# Editing a nanobody against a Micromonospora flavin reductase

The target is a flavin reductase from Micromonospora, possibly a single domain of it.

Target sequence: MSRRPRPHQPMRPAWLCRNCAAPWPCAPAQLHLATEFYGHSVALAFYLAANMQDAVHDLYSLGVHPDPRALHARFLGWLSLTRRPHRYDVR

Starting nanobody, numbered sequentially along the chain: QVQLVESGGGLVQPGGRLRLSCAASGFTFRLYTMQWYRQSPGTERELVAAISPDGGKTDYGDSVKGRFTISRDNAKTTVYLEMNSLKPEDTATYYCSAARALDVYWGRGTQVTVSS

Co-folded model of the target and the binder:
Amino acid sequence: MSRRPRPHQPMRPAWLCRNCAAPWPCAPAQLHLATEFYGHSVALAFYLAANMQDAVHDLYSLGVHPDPRALHARFLGWLSLTRRPHRYDVR
Amino acid sequence: QVQLVESGGGLVQPGGRLRLSCAASGFTFRLYTMQWYRQSPGTERELVAAISPDGGKTDYGDSVKGRFTISRDNAKTTVYLEMNSLKPEDTATYYCSAARALDVYWGRGTQVTVSS
């Protein structure tokens, strides 16, 4: 059972990392999530989609209307790196 | 053009009080979430406090909750941090920050040192 808060959690409503202040999910958060959800990529995708929905709601409540494609890239676009990428196999 | 200028740092005894100010210019201040982060040598930067554009929502780091208060004055484009019951563990450089969507601005920081 964890006795410490997990680092690199989002600060709402701005959705910056509480540690490094990068837009969440920051690189360390991505690494932690990829490790925690190893072998459970669908569950990870749903988790991030739920967080993206919360971020949309928060930003719209603040009068900020971000590009939906940019938010999708930010929250979900890195997930291809958690699978076996086709880096060198062109044959 | 964007400027965030922190002031009010200094040396204070344990149990003391300080008030930090951050004067902002070069952007539409009332549309930005304002926050304070801090960092001491050898540690990661951490959130201290955050306040929504209209001042209606605040968030605090666990270690400062109940002792620190963030506030903002949109007419003066200034954000404040009232620090009470200061401890040696609060010694750090305190940075003012402003965020809206993916735009993030940082001040240069002000030093707070809590020492007997």

All structures and effects on binding described here are computational predictions, and none has been measured.

## Trial 1: T33S

T33S, in the binder's CDR1, is predicted to weaken binding. Thr33 rests against Ala14 in a target loop, whereas the serine variant cannot be placed reliably on the target. Serine keeps the hydroxyl but lacks the methyl group, which may supply needed packing in this design. The starting sequence remains the running best.

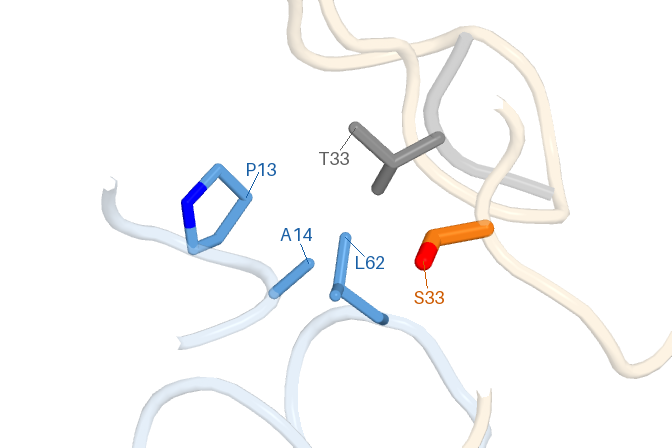
T33S near target Pro13, Ala14 and Leu62, with the old side chain gray, the new one orange and target residues blue. In every panel, a dashed line is a polar contact in that particular model; the discussion ignores those that don't recur across predictions.

## Trial 2: L102I

With L102I in CDR3, predicted binding is reduced. The binder's Leu102 lies against target Pro23 and Arg74, and its replacement leaves the complex uncertain. Isoleucine is equally large and nonpolar but branches nearer the backbone, so shape is the likely issue. Leucine stays.

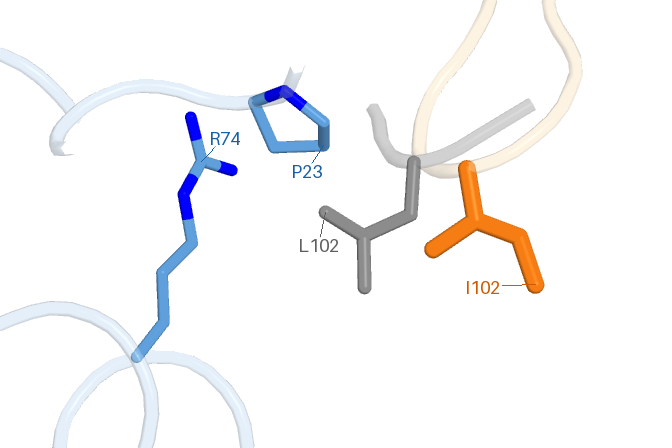
L102I beside target Pro23 and Arg74.

## Trial 3: T33D

T33D reduces predicted binding and is set aside. No dependable binding arrangement emerges. Aspartate would bring a negative charge to the spot where threonine meets target Ala14, whose methyl group offers nothing to compensate for the water a carboxylate must shed.

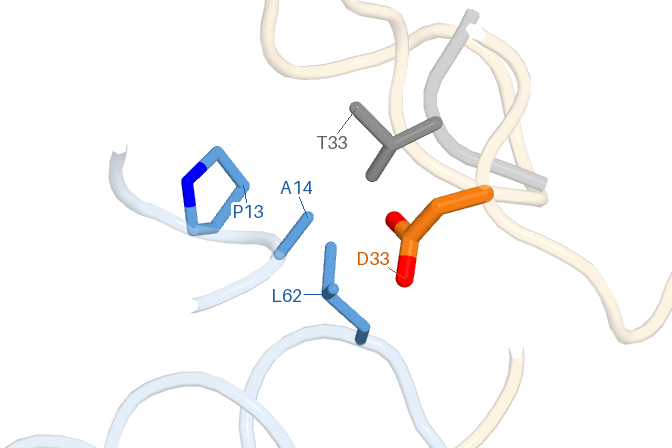
T33D with target Pro13, Ala14 and Leu62.

## Trial 4: T33W, A50L and R100Y

Together, T33W, A50L and R100Y are predicted to weaken binding. The original residues, one in each CDR, touch target Ala14, Met11 and Val64, respectively. Filling these sites with bulky groups may crowd the interface, but the variant's placement is uncertain and no single edit can be blamed. None is kept.

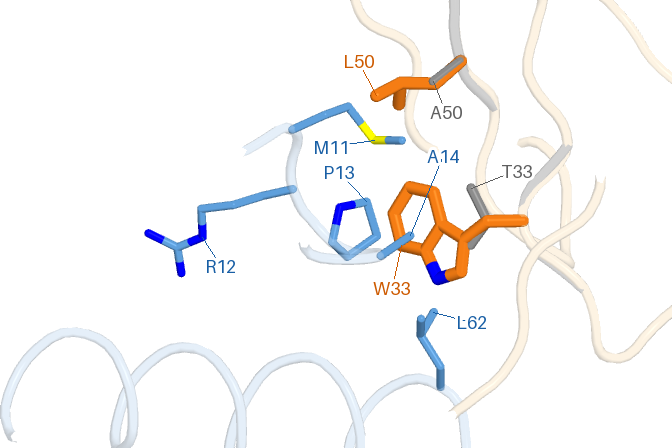
T33W and A50L laid onto the earlier design's pose, near target Met11, Pro13, Ala14 and Leu62.

## Trial 5: R100L

R100L leaves predicted binding essentially unchanged. Leucine lies against target Val64 just as arginine did, suggesting that this CDR3 contact needs a hydrocarbon surface more than a charge. Elsewhere, binder Glu44 loses its hydrogen bond to target His8, and binder Val104 leaves target Leu16. The running best retains arginine.

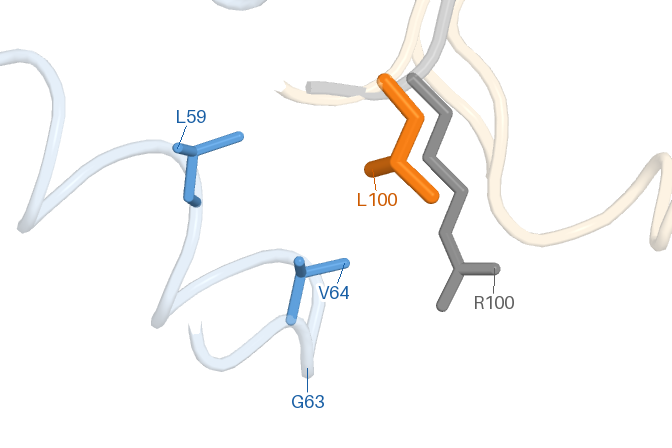
R100L alongside target Leu59, Gly63 and Val64.

## Trial 6: T33S, D59I and A101G

Predicted binding is reduced by the combination of T33S, D59I and A101G, and all are discarded. Isoleucine cannot form the salt bridge that CDR2 Asp59 makes with target Arg18. Serine trims the side chain facing target Ala14, and glycine removes a methyl group that grazes target Leu59 and Val64. With no reliable complex, and T33S already unfavorable alone, the cost of the salt bridge cannot be separated out.

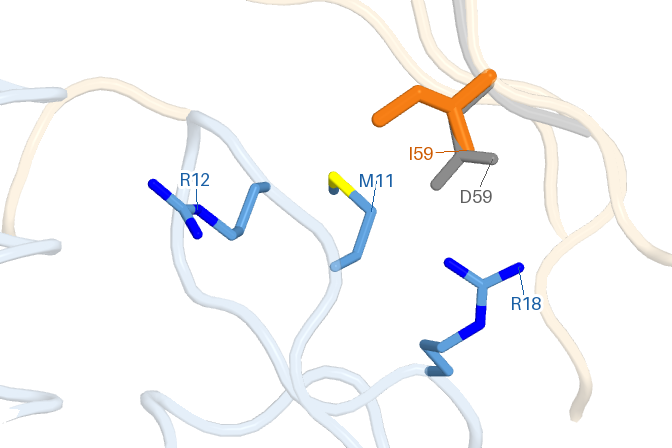
D59I laid onto the earlier design's pose, near target Met11, Arg12 and Arg18.

## Trial 7: T33Y

Binding is predicted to weaken with T33Y, which yields no trustworthy complex. Tyrosine preserves a hydroxyl but carries it at the end of an aromatic ring, probably too much bulk for the space beside target Ala14. Threonine is retained.

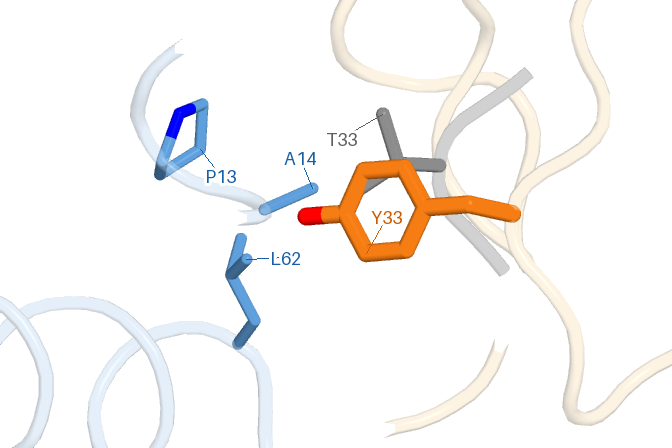
T33Y among target Pro13, Ala14 and Leu62.

## Trial 8: A101M

A101M lowers predicted binding. Ala101 in CDR3 only brushes target Leu59 and Val64, and methionine is chemically compatible with such nonpolar neighbors. Yet the variant finds no well-defined position on the target, perhaps because the long side chain does not fit the space. The edit is dropped.

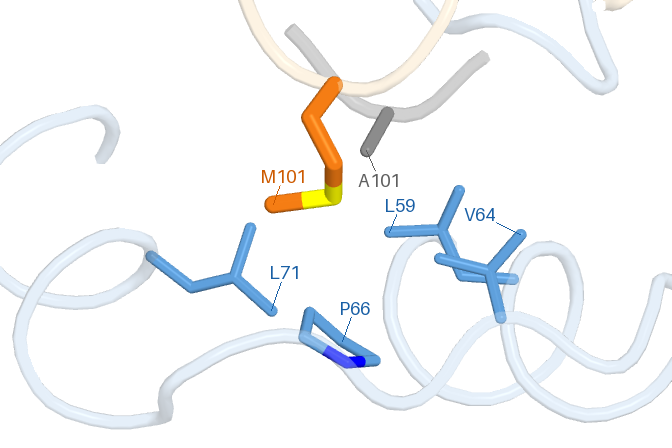
A101M near target Leu59, Val64, Pro66 and Leu71.

## Trial 9: P53I

For P53I in CDR2, predicted binding is reduced, so proline stays. Pro53 sits against Leu62 on a target helix. Isoleucine could offer a nonpolar surface too, but the resulting complex is uncertain. Proline's ring also restrains the backbone, and losing that restraint may alter the loop.

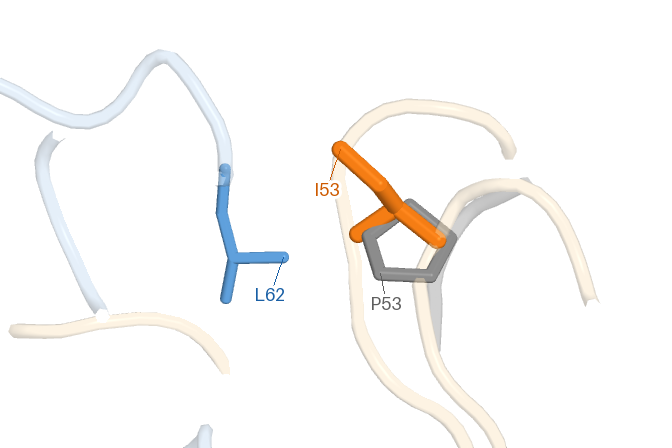
P53I laid onto the earlier design's pose, next to target Leu62.

## Trial 10: P53V

P53V is predicted to weaken binding and is not adopted. Valine is closer to proline in size, yet again no reliable arrangement replaces the one with Pro53 against target Leu62. The pair of substitutions suggests that the ring's shape or rigidity matters more than nonpolar volume.

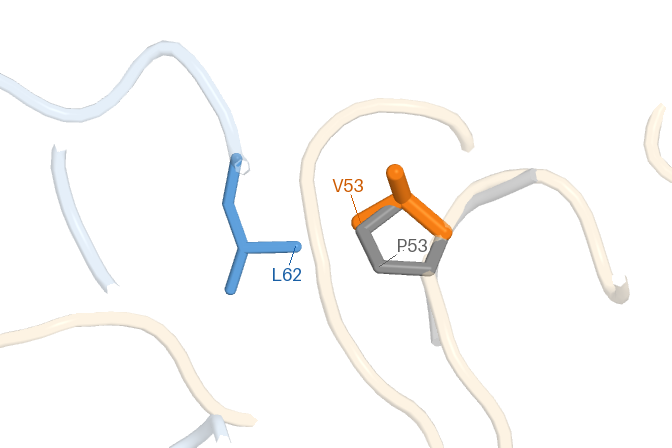
P53V laid onto the earlier design's pose, beside target Leu62.

## Trial 11: A101V

A101V greatly improves predicted binding and becomes the running best. Where alanine made only glancing contact, valine nestles against target Trp15 and Leu59. Its backbone also forms hydrogen bonds with the backbone of target Ala14 and with target Arg74. A compact, branched side chain appears to fill the nonpolar space while seating the main chain beside polar partners.

The binder's framework contacts shift as well. Tyr37 reaches target Leu16, Arg45 forms a backbone-to-backbone hydrogen bond with target Cys20, and Glu44 exchanges its hydrogen bond to target His8 for packing against Cys20.

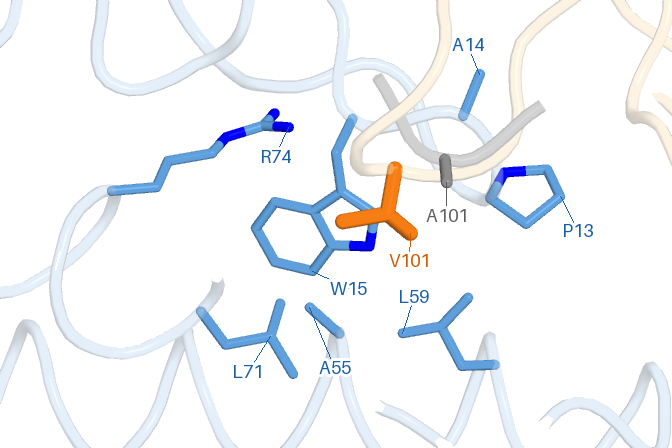
A101V with target Ala14, Trp15, Leu59 and Arg74 among the surrounding residues.

## Trial 12: V101L

With V101L, predicted binding falls sharply. Leucine lies against target Val64 and Pro66, giving up valine's packing with Trp15 and Leu59 and its backbone hydrogen bonds. The framework contacts with target Cys20 disappear, and binder Tyr37 moves from target Leu16 to Arg18. As methionine also suggested, the site seems unable to seat a longer side chain. Valine is kept.

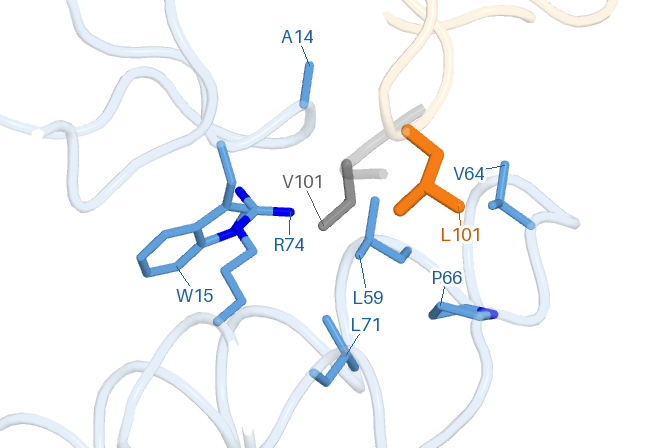
V101L amid target Trp15, Leu59, Val64, Pro66 and Arg74.

## Trial 13: S52V

S52V is predicted to weaken binding severely. Ser52 in CDR2 has no consistent contact with the target, yet the valine variant cannot be docked with any certainty. The contacts do not explain this, although the lost hydroxyl might support the loop or suit a partly wet environment. The running best is unaltered.

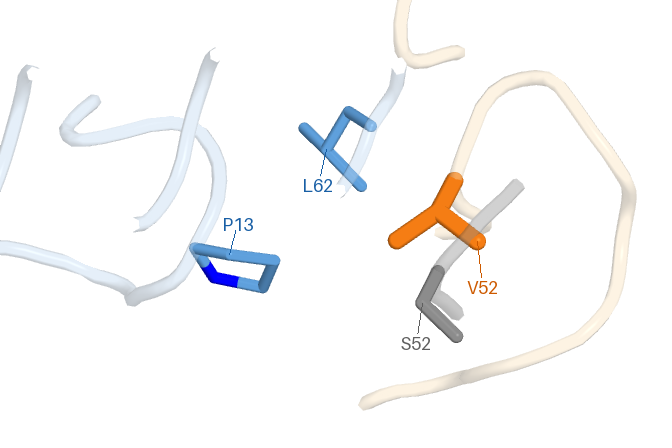
S52V near target Pro13 and Leu62.

## Trial 14: S52T

Predicted binding is improved by S52T, which joins A101V in the running best. Threonine reaches target Pro13, a contact serine did not sustain. Threonine and valine have nearly the same shape, but only threonine keeps a hydroxyl. The comparison suggests that an added methyl group helps here provided the polar group remains.

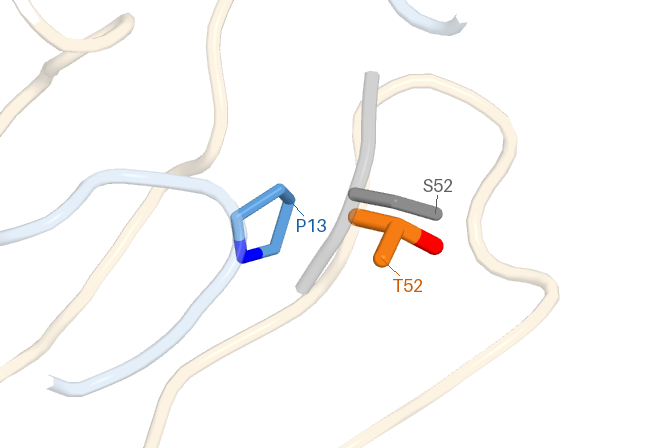
S52T next to target Pro13.

## Trial 15: L31I

L31I makes no appreciable difference to predicted binding. At this CDR1 position, leucine and isoleucine both just skim target Leu62, so moving the branch point creates no new packing. Leu31 remains in the running best.

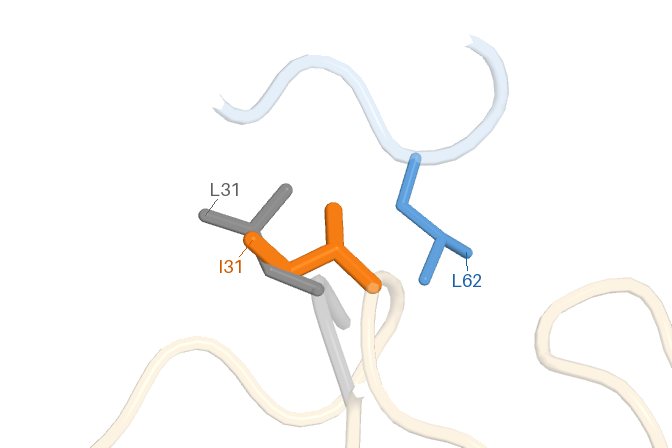
L31I beside target Leu62.

## Trial 16: L31V, T33S and R100L

The combination of L31V, T33S and R100L is predicted to strengthen binding, and all three enter the running best. Val31 settles against target Leu62 and Val64, where leucine only skimmed Leu62. Ser33 maintains the contact with target Ala14, and Leu100 touches target Leu59 as well as Val64. The nonpolar side chains plausibly cover this hydrophobic patch more closely.

Elsewhere, binder Tyr37 gains a hydrogen bond to the backbone of target Arg18, while binder Pro53 and Leu102 gain packing with target Pro13 and Arg74, respectively. Packing is lost between binder Gln35, Tyr37 and Glu44 and target Met11, Leu16 and Cys20, in that order.

No edit can take the credit alone. In the starting design, T33S was unfavorable and R100L neutral, so their effects may depend on Val31 or on the earlier changes at positions 52 and 101.

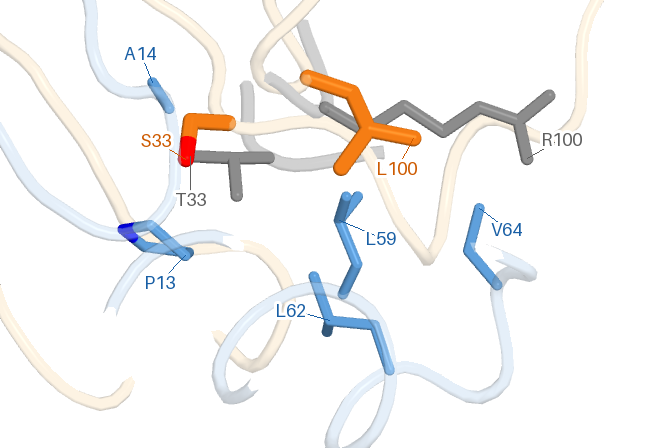
R100L and T33S with target Pro13, Ala14, Leu59, Leu62 and Val64.

## Trial 17: L100F

L100F causes a large reduction in predicted binding and is discarded. Leu100 fits against target Leu59 and Val64, while the phenylalanine variant has no dependable placement. Both leucine and the long, flexible arginine are accommodated here, so the likely obstacle is the width and stiffness of the ring.

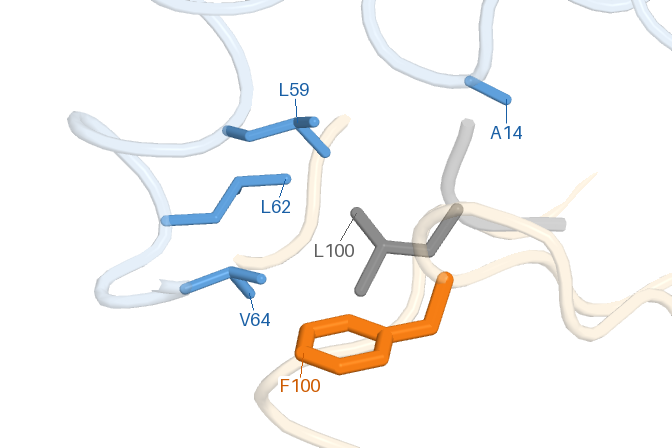
L100F near target Ala14, Leu59, Leu62 and Val64.

## Trial 18: S33W

Binding is predicted to be much weaker with S33W. Serine lies close against target Ala14, and tryptophan leaves the complex poorly defined. Taken with the tyrosine result, this points to a site with little room for an aromatic group. Serine stays.

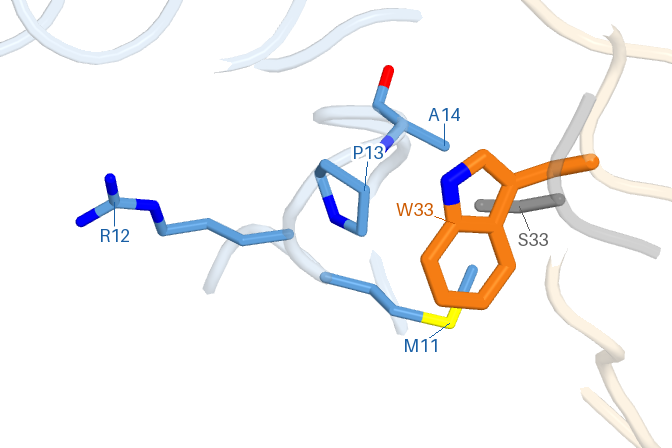
S33W along target Met11, Arg12, Pro13 and Ala14.

## Trial 19: L102S

L102S strongly reduces predicted binding and is not kept. In the running best, Leu102 lies against Ala70, Leu71 and Arg74 on a target helix, whereas serine makes only faint contact with Arg74. Other packing lapses too: binder Val31 leaves target Leu62, Ser33 leaves target Ala14, and Val101 leaves target Trp15. Leucine's nonpolar bulk therefore seems to steady the neighboring loops as well as making contacts of its own.

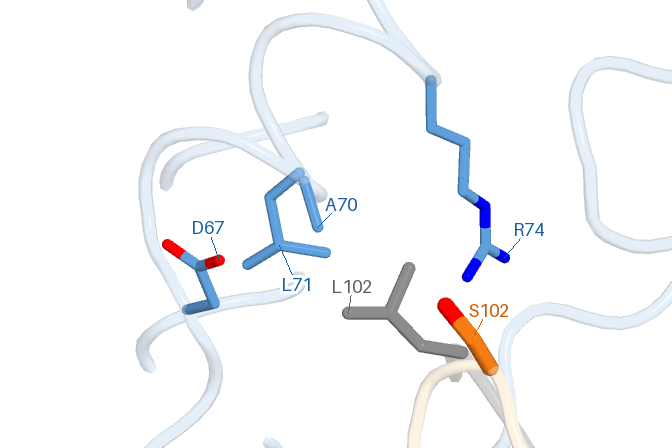
L102S beside target Asp67, Ala70, Leu71 and Arg74.

## The final design

The best design overall comes from trial 16 and carries L31V, T33S, S52T, R100L and A101V. Its predicted binding is greatly improved over the start, and its interface is modelled with confidence.

Final sequence: QVQLVESGGGLVQPGGRLRLSCAASGFTFRVYSMQWYRQSPGTERELVAAITPDGGKTDYGDSVKGRFTISRDNAKTTVYLEMNSLKPEDTATYYCSAALVLDVYWGRGTQVTVSS

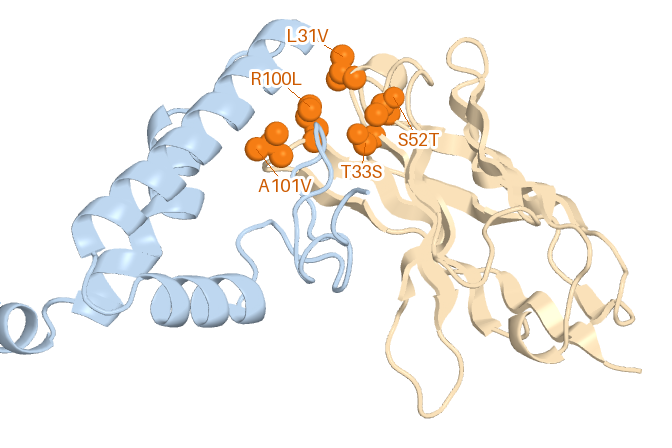
The final complex, with the target pale blue, the binder pale orange and side chains that differ from the start as orange spheres.

## What this target wants from a binder

The predictions favor a closely fitted, aliphatic CDR3. Binder Val101 gives the largest gain, meeting target Trp15 and Leu59 while its backbone bonds to Ala14 and Arg74. Beside it, Leu102 covers target Ala70, Leu71 and Arg74, and Leu100 covers target Leu59 and Val64. Val31 extends the nonpolar contact to target Leu62, although its benefit is seen only in combination.

Near target Pro13 and Ala14, compact side chains are preferred: threonine at binder position 52, proline at 53, and serine or threonine at 33, depending on the surrounding edits.

The rest of the modelled interface is largely untested. Binder Asp59 forms a salt bridge with target Arg18, and Tyr37 and the backbone of Tyr60 add hydrogen bonds around target Cys17 and Arg18. Binder Leu47 and Ala50 rest on target Met11, Gln35, Ala99 and Val104 on target Leu16, and Tyr37 and Trp106 on target Ala21.

The predictions disfavor aromatic residues or aspartate at binder position 33, phenylalanine at 100, side chains longer than valine at 101, and isoleucine or serine at 102. They also argue against losing the hydroxyl at 52 or the proline at 53. On this surface, the exact shape of a side chain appears to count for more than added hydrophobic bulk.